# Nanobody variants against a Flavobacteriales fibronectin type III domain-containing protein

Target, a fibronectin type III domain-containing protein from a Flavobacteriales bacterium: MKLIKAGTSALNADGLIAKSEYVEGKMTANANFPTPNPKITDVTAAREALVAAVAKAESRAIADIAVRNELAEVLRTLLVNLARYVNNVAGGDVNMALTSGFELAKKPEPTSHLNPPVKLEARVSDFEGCVDLLWKRVEDARMYQVYINDADPSDPSKWQMVAVSSKAKARITDLVPGKFYSFRVTALGRIGEGPASDVVSGRAA

Starting nanobody (VHH), numbered sequentially along the chain: QLQLVESGGGLVQAGGSMRLSCAASRNINLYIGGWHRQAPGKQRELVAKISDKYIIYADSVKGRFTISRDNTKNTVYLQMNSLKVEDTAVYYCAALEGFDGDYYWGQGTQVTVSS

The predicted pose of the binder on its target:
Amino acid sequence: MKLIKAGTSALNADGLIAKSEYVEGKMTANANFPTPNPKITDVTAAREALVAAVAKAESRAIADIAVRNELAEVLRTLLVNLARYVNNVAGGDVNMALTSGFELAKKPEPTSHLNPPVKLEARVSDFEGCVDLLWKRVEDARMYQVYINDADPSDPSKWQMVAVSSKAKARITDLVPGKFYSFRVTALGRIGEGPASDVVSGRAA
Amino acid sequence: QLQLVESGGGLVQAGGSMRLSCAASRNINLYIGGWHRQAPGKQRELVAKISDKYIIYADSVKGRFTISRDNTKNTVYLQMNSLKVEDTAVYYCAALEGFDGDYYWGQGTQVTVSS
Repeated sequence: MKLIKAGTSALNADGLIAKSEYVEGKMTANANFPTPNPKITDVTAAREALVAAVAKAESRAIADIAVRNELAEVLRTLLVNLARYVNNVAGGDVNMALTSGFELAKKPEPTSHLNPPVKLEARVSDFEGCVDLLWKRVEDARMYQVYINDADPSDPSKWQMVAVSSKAKARITDLVPGKFYSFRVTALGRIGEGPASDVVSGRAA
Repeated sequence: QLQLVESGGGLVQAGGSMRLSCAASRNINLYIGGWHRQAPGKQRELVAKISDKYIIYADSVKGRFTISRDNTKNTVYLQMNSLKVEDTAVYYCAALEGFDGDYYWGQGTQVTVSS
């Protein structure tokens, strides 16, 4: 299981130098990781070589730039391998893994998971008897189901589906002007209906 | 937004000394601090860089310039001794706060060395 990531793929030479210094500081004399592989001294040596090559590449000579880039890849590879070592030794222990100085990796999600819609907002519509709803699009949603409650939002029996939308917005019509309603939204996709959004209150125009 | 503000520049006679300071507008993780300079008609060039583990100087300033930093004050310094007319340039502070390699830059301070 991958608890942390190296986080090095987009880093340039100065970024790799800075990250390797940070990780070295966290890994040196770390009781959680007594036998790091690669050795921390190998990381130090690769960083020192890269520092020298960065300085020489200030000449802007093509050969000096090429050496800098090659040594950057050496250091990148060492950091990737060190992150792999940390994941292996930590064995699922997040607190141990975090002592390494590497960042948490996102847990791989099942391809069939739907998240709840977030940032649901109810706005007063330009049209009488309507409420305009907006939310953030859910990854892998095909459409959304809008639920309305004209009573106690804590009463599960009072929620009714009022609209279906293919977009991250909906206009709810045929409401009593001036009345407050509660709304929530679910995403609907290949695997069915996902969990509901937070509840919001909106006033019909 | 992070802002870097240089100070300490001005006019100095050849052989003299000058100290530049660069203060950050907020607390930062200063992984790499640096000074660069640009003379009229020339490309911007590195003067010095400093991290926890190393300092780099351009060959043209070695032995005359000293870079230092104070992380508690979020400040980078450049002590310039034995100044030459060739050191005349706008001096820019640079700071790397994140690992992504994007430097923040100051607006620059003029250093003029008269013979």

All structures and binding outcomes were predicted, with no experimental measurements behind them.

## K49R/K53E/G101S

In the starting nanobody, the first parent, CDR2 residue K49 formed a salt bridge with target D14, K53 lay against target E21, and G101 in CDR3 grazed target N12. The predicted consequence of K49R/K53E/G101S was greatly weakened binding. The variant could not be placed reliably on the target. Glutamate may have been repelled by E21, and the bulkier arginine may have fitted poorly beside D14.

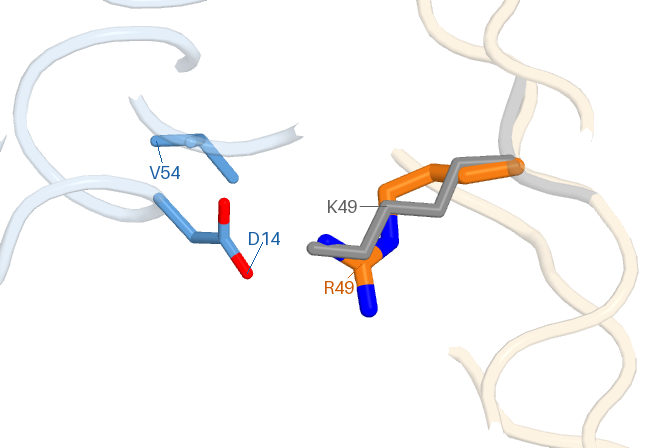
K49R overlaid on the parent's pose near target D14 and V54, with the old side chain gray, the new one orange and target residues blue. The close-ups each come from a single predicted structure, whose polar contacts are dashed; some don't hold up in repeat predictions, and the text doesn't count them.

## L30N/D52S/L96R

L30 in CDR1 had no stable contact, D52 in CDR2 made a backbone hydrogen bond to target E21 despite their like charges, and L96 in CDR3 rested on target D14. The L30N/D52S/L96R substitutions sharply reduced predicted affinity. No dependable pose emerged. Serine should have eased charge repulsion, so crowding by arginine or altered loop shapes may have outweighed that relief.

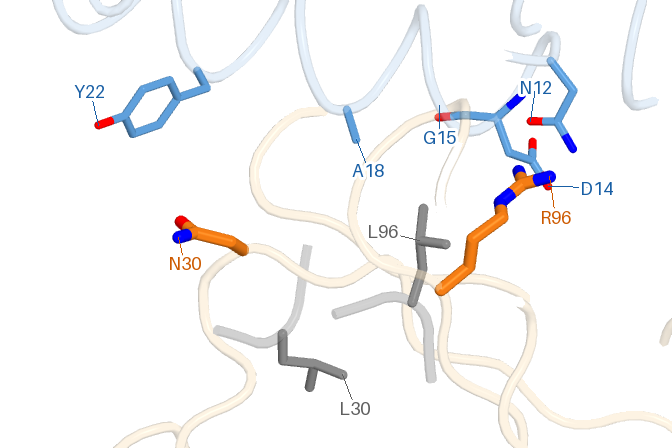
L96R and L30N on the parent's pose, with target N12, D14 and A18.

## I32L/I56L/G101S

I32 in CDR1 touched target D14, I56 in CDR2 sat against target V51 and A55, and G101 skimmed target N12. With I32L/I56L/G101S in place, the modelled binder appeared to underperform the parent by far. Its position was uncertain. Leucine preserves hydrophobicity but moves the side-chain branch, so shape may have mattered, although the loss of glycine could also have been responsible.

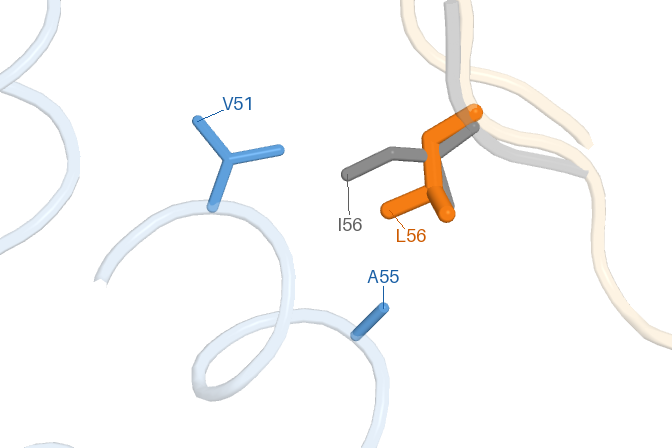
I56L on the parent's pose, beside target V51 and A55.

## K49L/L96I

Both mutated residues met D14 on a target helix, K49 through its salt bridge and L96 through packing. The prediction was that K49L/L96I, if tested, should come out far behind the parent. No credible complex was obtained. Leucine cannot pair with a carboxylate, making the lost charge a likely cause, though its effect was not separated from that of L96I.

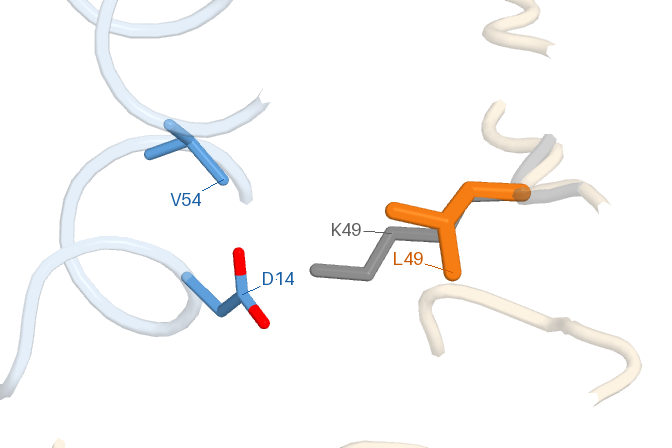
K49L on the parent's pose, near target D14 and V54.

## K53G/Y54V/L96V

In CDR2, K53 contacted target E21 and Y54 leaned on target V51, while L96 in CDR3 met target D14. The computed consequence of K53G/Y54V/L96V was much weaker binding. The variant lacked a well-defined pose. Each mutation shortened a side chain, which plausibly left the binder less able to reach the target's helices.

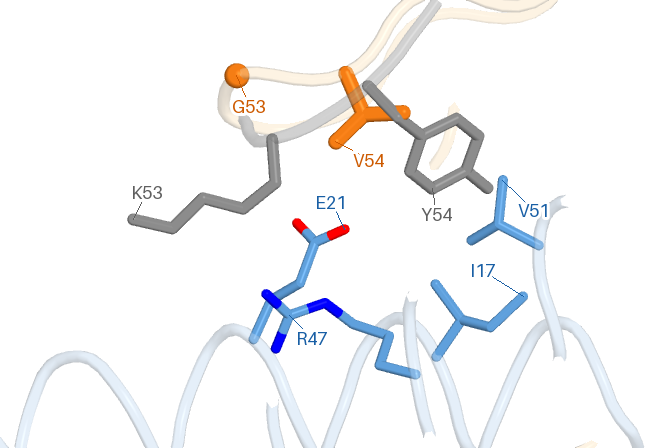
Y54V and K53G on the parent's pose, with target E21, R47 and V51.

## Y31T/S51N/G101F

Y31 in CDR1 covered target A18, S51 in CDR2 hydrogen-bonded to target E21, and G101 lay at the edge of target N12. The Y31T/S51N/G101F substitutions were predicted to reduce affinity severely. New contacts could not be assigned. Threonine offers less packing surface, asparagine changes the reach of a hydrogen bond, and phenylalanine needs far more room than glycine; any of these could have contributed.

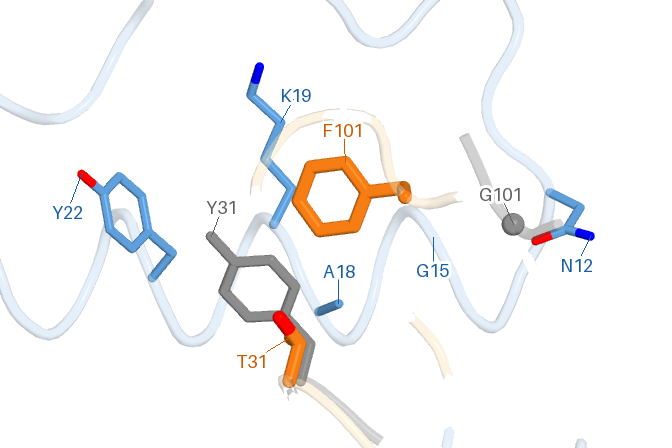
G101F and Y31T on the parent's pose, with target N12, G15 and A18.

## L96H/D100L

Within CDR3, L96 adjoined target D14, and D100 only brushed target L11. With L96H/D100L in place, the binder was expected to fall well short of the parent. No trustworthy pose was available to explain the loss. A leucine near L11 might have seemed a good hydrophobic match, but any such benefit was not evident alongside L96H.

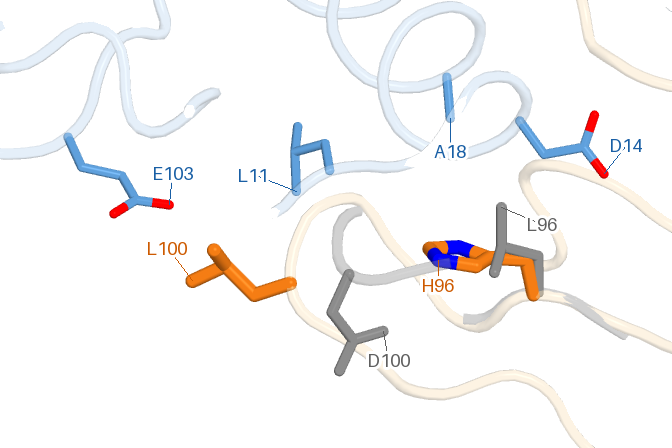
D100L and L96H on the parent's pose, with target L11, D14 and A18.

## S51A/D52P/Y103G

S51 and the backbone of D52 hydrogen-bonded to target E21, while Y103 in CDR3 both hydrogen-bonded to and lay against target D14. If tested, S51A/D52P/Y103G would be expected to trail the parent badly. Its binding geometry was unresolved. The mutations removed the serine and tyrosine hydroxyls and a backbone amide hydrogen, probably depriving both target carboxylates of donors.

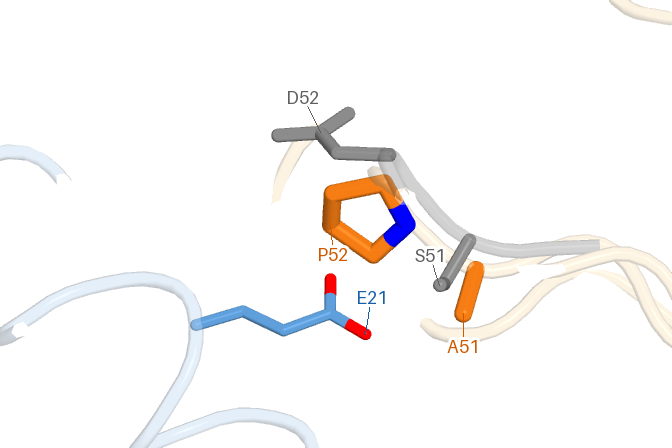
D52P and S51A on the parent's pose, beside target E21.

## I56L/F99N

I56 contacted target V51 and A55, and F99 in CDR3 nestled among target L11, A18, K19 and Y22. The predicted consequence of I56L/F99N was a large loss of binding. No convincing arrangement was found. A small, polar asparagine was probably a poor substitute for an aromatic ring on this largely nonpolar patch, although I56L may have shared the cost.

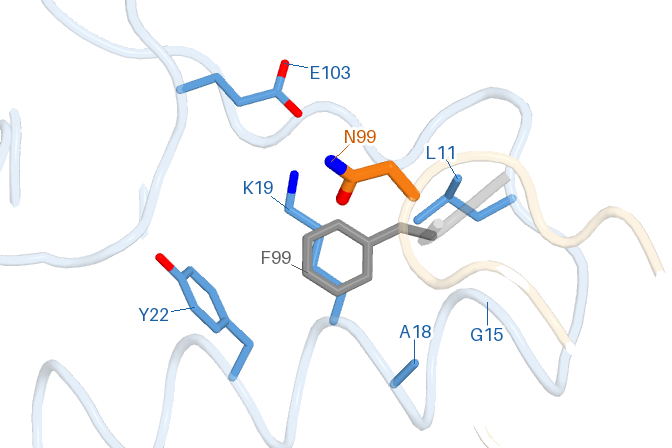
F99N on the parent's pose, among target L11, A18, K19 and Y22.

## L30F/S51I

L30 made no lasting contact, whereas S51 hydrogen-bonded to target E21. The L30F/S51I substitutions enhanced predicted affinity, and this variant became the parent.

In a shifted pose, I51 packed against target D14, I17 and A18, while F30 still had no steady partner. Binder K53 gained a salt bridge to E21, K49 added packing against D14, and I56 moved from target V51 to V54. The binder's D52 backbone bond and L96 contact were lost. Added nonpolar contact along the helix may have repaid the lost hydrogen bonds, but an indirect contribution from F30 could not be excluded.

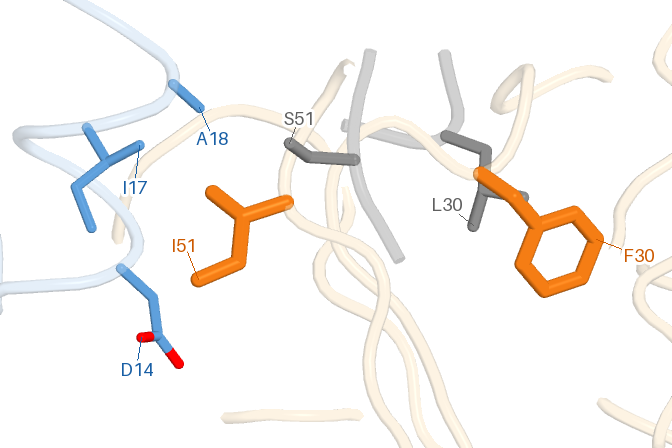
S51I and L30F, with the previous binder overlaid on the new pose, and target D14, I17 and A18.

## D52V/Y54S/E97V

In the new parent, D52 lay against the like-charged target E21. Y54 touched target I17, R47 and V51 and hydrogen-bonded to R47, while E97 in CDR3 had no stable contact. With D52V/Y54S/E97V in place, the modelled binder appeared to underperform the parent, which was retained.

The pose shifted, with V52 meeting target A18 and E21, and S54 reaching only V51. Binder K53 exchanged its salt bridge to E21 for a backbone hydrogen bond, I56 regained V51, and D100 lost contact with target A10. Losing the tyrosine contacts and the salt bridge may have outweighed the relief of repulsion.

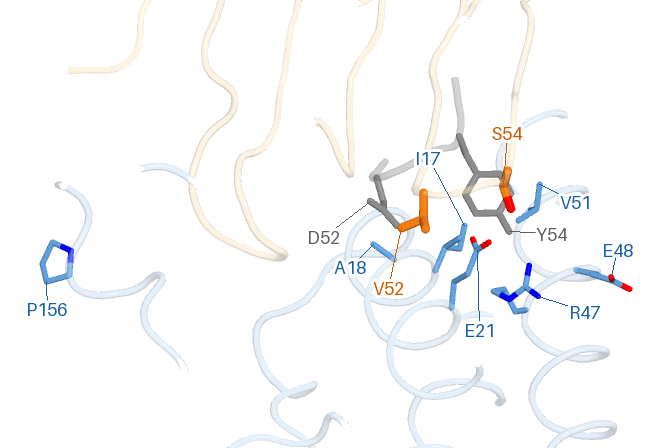
Y54S and D52V, with target I17, A18, E21, R47 and V51.

## Y31I/I51L/I56D

Y31 had no persistent contact in this parent, I51 lay along target D14, I17 and A18, and I56 rested on target V54 and A55. If tested, Y31I/I51L/I56D was predicted to finish far behind the parent. It could not be positioned with confidence. Placing a charged aspartate against valine and alanine was the most obvious chemical liability, though it was not examined alone.

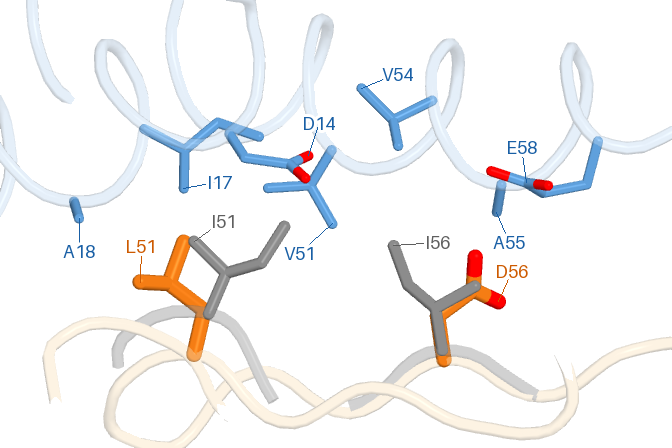
I51L and I56D on the parent's pose, with target D14, I17, A18, V54 and A55.

## Y54S/E97I

Y54 spanned target I17, R47 and V51, with a hydrogen bond to R47, while E97 had no regular partner. The computed consequence of Y54S/E97I was greatly weakened binding. No reliable pose resulted. The parent's arrangement may have depended on the large tyrosine to bridge a space that serine could not fill.

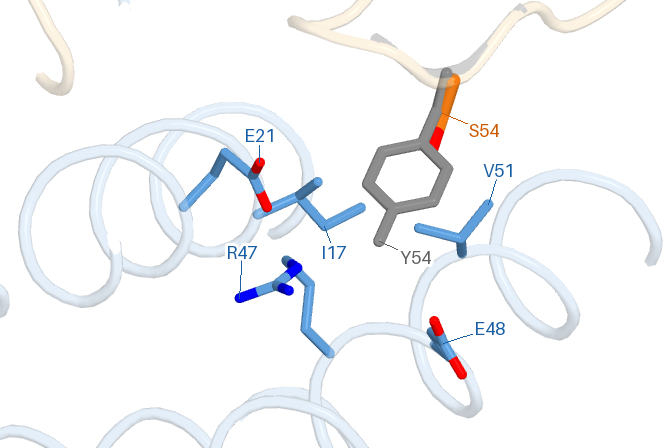
Y54S on the parent's pose, near target I17, E21, R47 and V51.

## R26F/K49V/D52R

R26 in CDR1 made no consistent contact, K49 packed and formed a salt bridge with target D14, and D52 abutted target E21. The R26F/K49V/D52R substitutions strongly reduced predicted affinity. The complex was too uncertain to assign contacts. Arginine could in principle complement E21, but any gain may have been overwhelmed by removing the lysine that paired with D14.

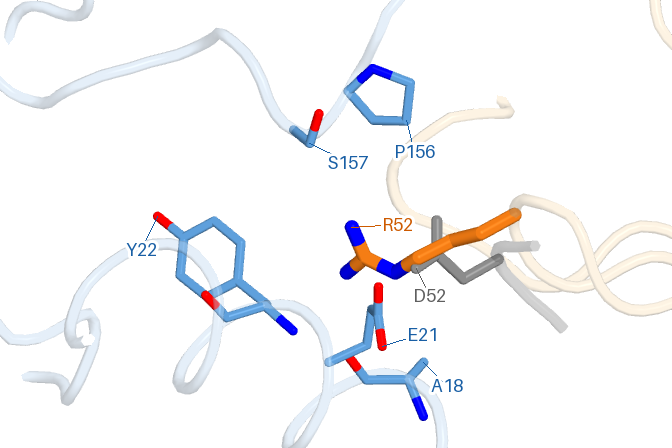
D52R on the parent's pose, near target A18, E21 and Y22.

## I51S/Y54S/E97I

I51 contacted target D14, I17 and A18, Y54 engaged target I17, R47 and V51, and E97 lacked a steady contact. With I51S/Y54S/E97I in place, the binder was predicted to outbind the parent by a wide margin, and it became the new parent.

The pose shifted, and S51, S54 and the backbones of D52 and K53 all hydrogen-bonded to target E21. S54 also bonded to target R47 and touched V51, K53 lay against R47, and I97 reached target A151. The like-charge approach of D52 to E21 disappeared, as did the K53 salt bridge and the packing of K49 on D14.

This variant differed from the poorly ranked Y54S/E97I variant only at position 51, so restoring serine was decisive in that background. The two small hydroxyl side chains plausibly let CDR2 close around E21 in a way that isoleucine prevented.

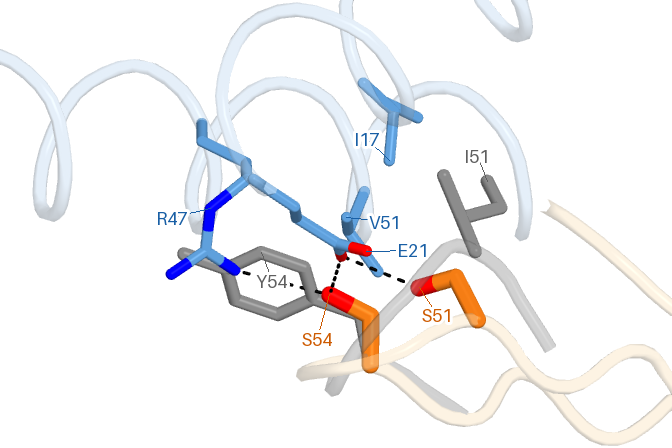
Y54S and I51S, with the previous binder overlaid on the new pose, and target I17, E21, R47 and V51.

## Y31N/K53R/I56M

Y31 now touched target A18 and D150 and hydrogen-bonded to the latter. K53 lay against target E21 and R47, its backbone bonded to E21, and I56 covered target V51, V54 and A55. If tested, Y31N/K53R/I56M would be expected to come out behind the parent, so it was not carried forward.

N31 kept A18 but lost D150, and M56 lost A55. R53 retained the lysine's contacts and added a salt bridge to target E24, but brought its charge close to R47. Binder D100 gained contact with target L11. The lost contacts and added repulsion probably outweighed these gains.

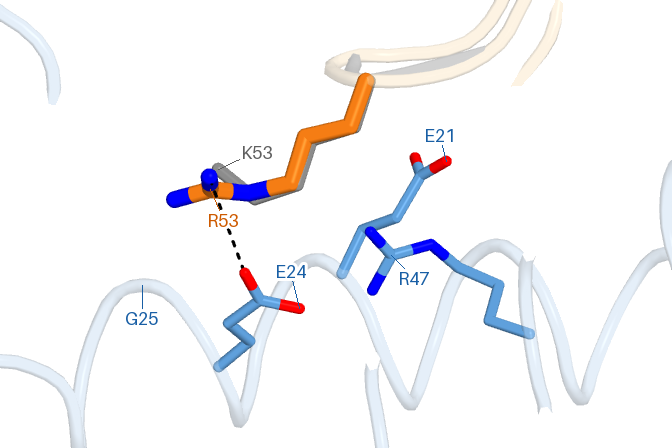
K53R, with target E21, E24, G25 and R47.

## S54N/G98N/F99D

S54 hydrogen-bonded to target E21 and R47 and touched V51. In CDR3, G98 grazed target K158, and F99 sat among target L11, A18, K19 and Y22. The predicted consequence of S54N/G98N/F99D was far weaker binding, and the parent was kept. No pose was well supported. Aspartate probably suited the phenylalanine's site poorly, while the asparagines may have crowded E21 or restricted CDR3.

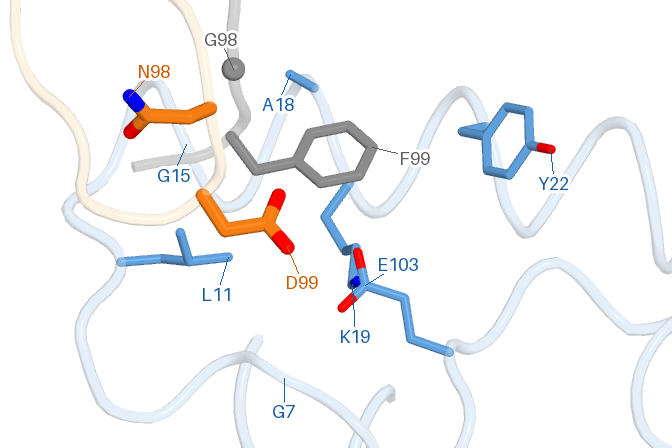
F99D and G98N, with target L11, A18, K19 and Y22.

## The final design and what the target favored

The best design overall came from the I51S/Y54S/E97I variant: QLQLVESGGGLVQAGGSMRLSCAASRNINFYIGGWHRQAPGKQRELVAKISDKSIIYADSVKGRFTISRDNTKNTVYLQMNSLKVEDTAVYYCAALIGFDGDYYWGQGTQVTVSS

It differed from the start by L30F/Y54S/E97I and was predicted to bind far better, with a confidently modelled interface.

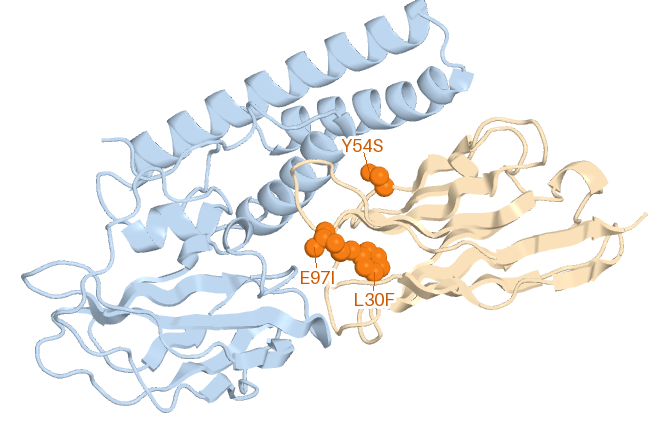
The final complex, with the target pale blue, the binder pale orange and side chains that differ from the start as orange spheres.

The predictions favored polar partners for the target's helical residues D14 and E21. D14 was served by a lysine at binder position 49 and a tyrosine at 103, with I32 and L96 packed alongside. E21 was best accommodated by serines at 51 and 54 together with the backbone of 52 and 53. Nonpolar packing came from an aromatic ring at 99, against target L11, A18, K19 and Y22, and an isoleucine at 56, against target V51, V54 and A55.

The favored pose also reached the target's D150–D152 loop through binder R26, I28, Y31 and I97, and its strand residues K179 and F180 through binder N27 and N29. Framework residues Q43 and R44 held target R60, and L46 met target E58.

The predictions disfavored variants that replaced binder K49 or L96, put polar or charged groups at 56 or 99, or stripped hydrogen-bond donors from around D14 and E21. Because mutations came in groups, these individual preferences remained inferences. The clearest comparison concerned context: serine at 54 with isoleucine at 97 was favored when position 51 was serine, and strongly disfavored when it was isoleucine.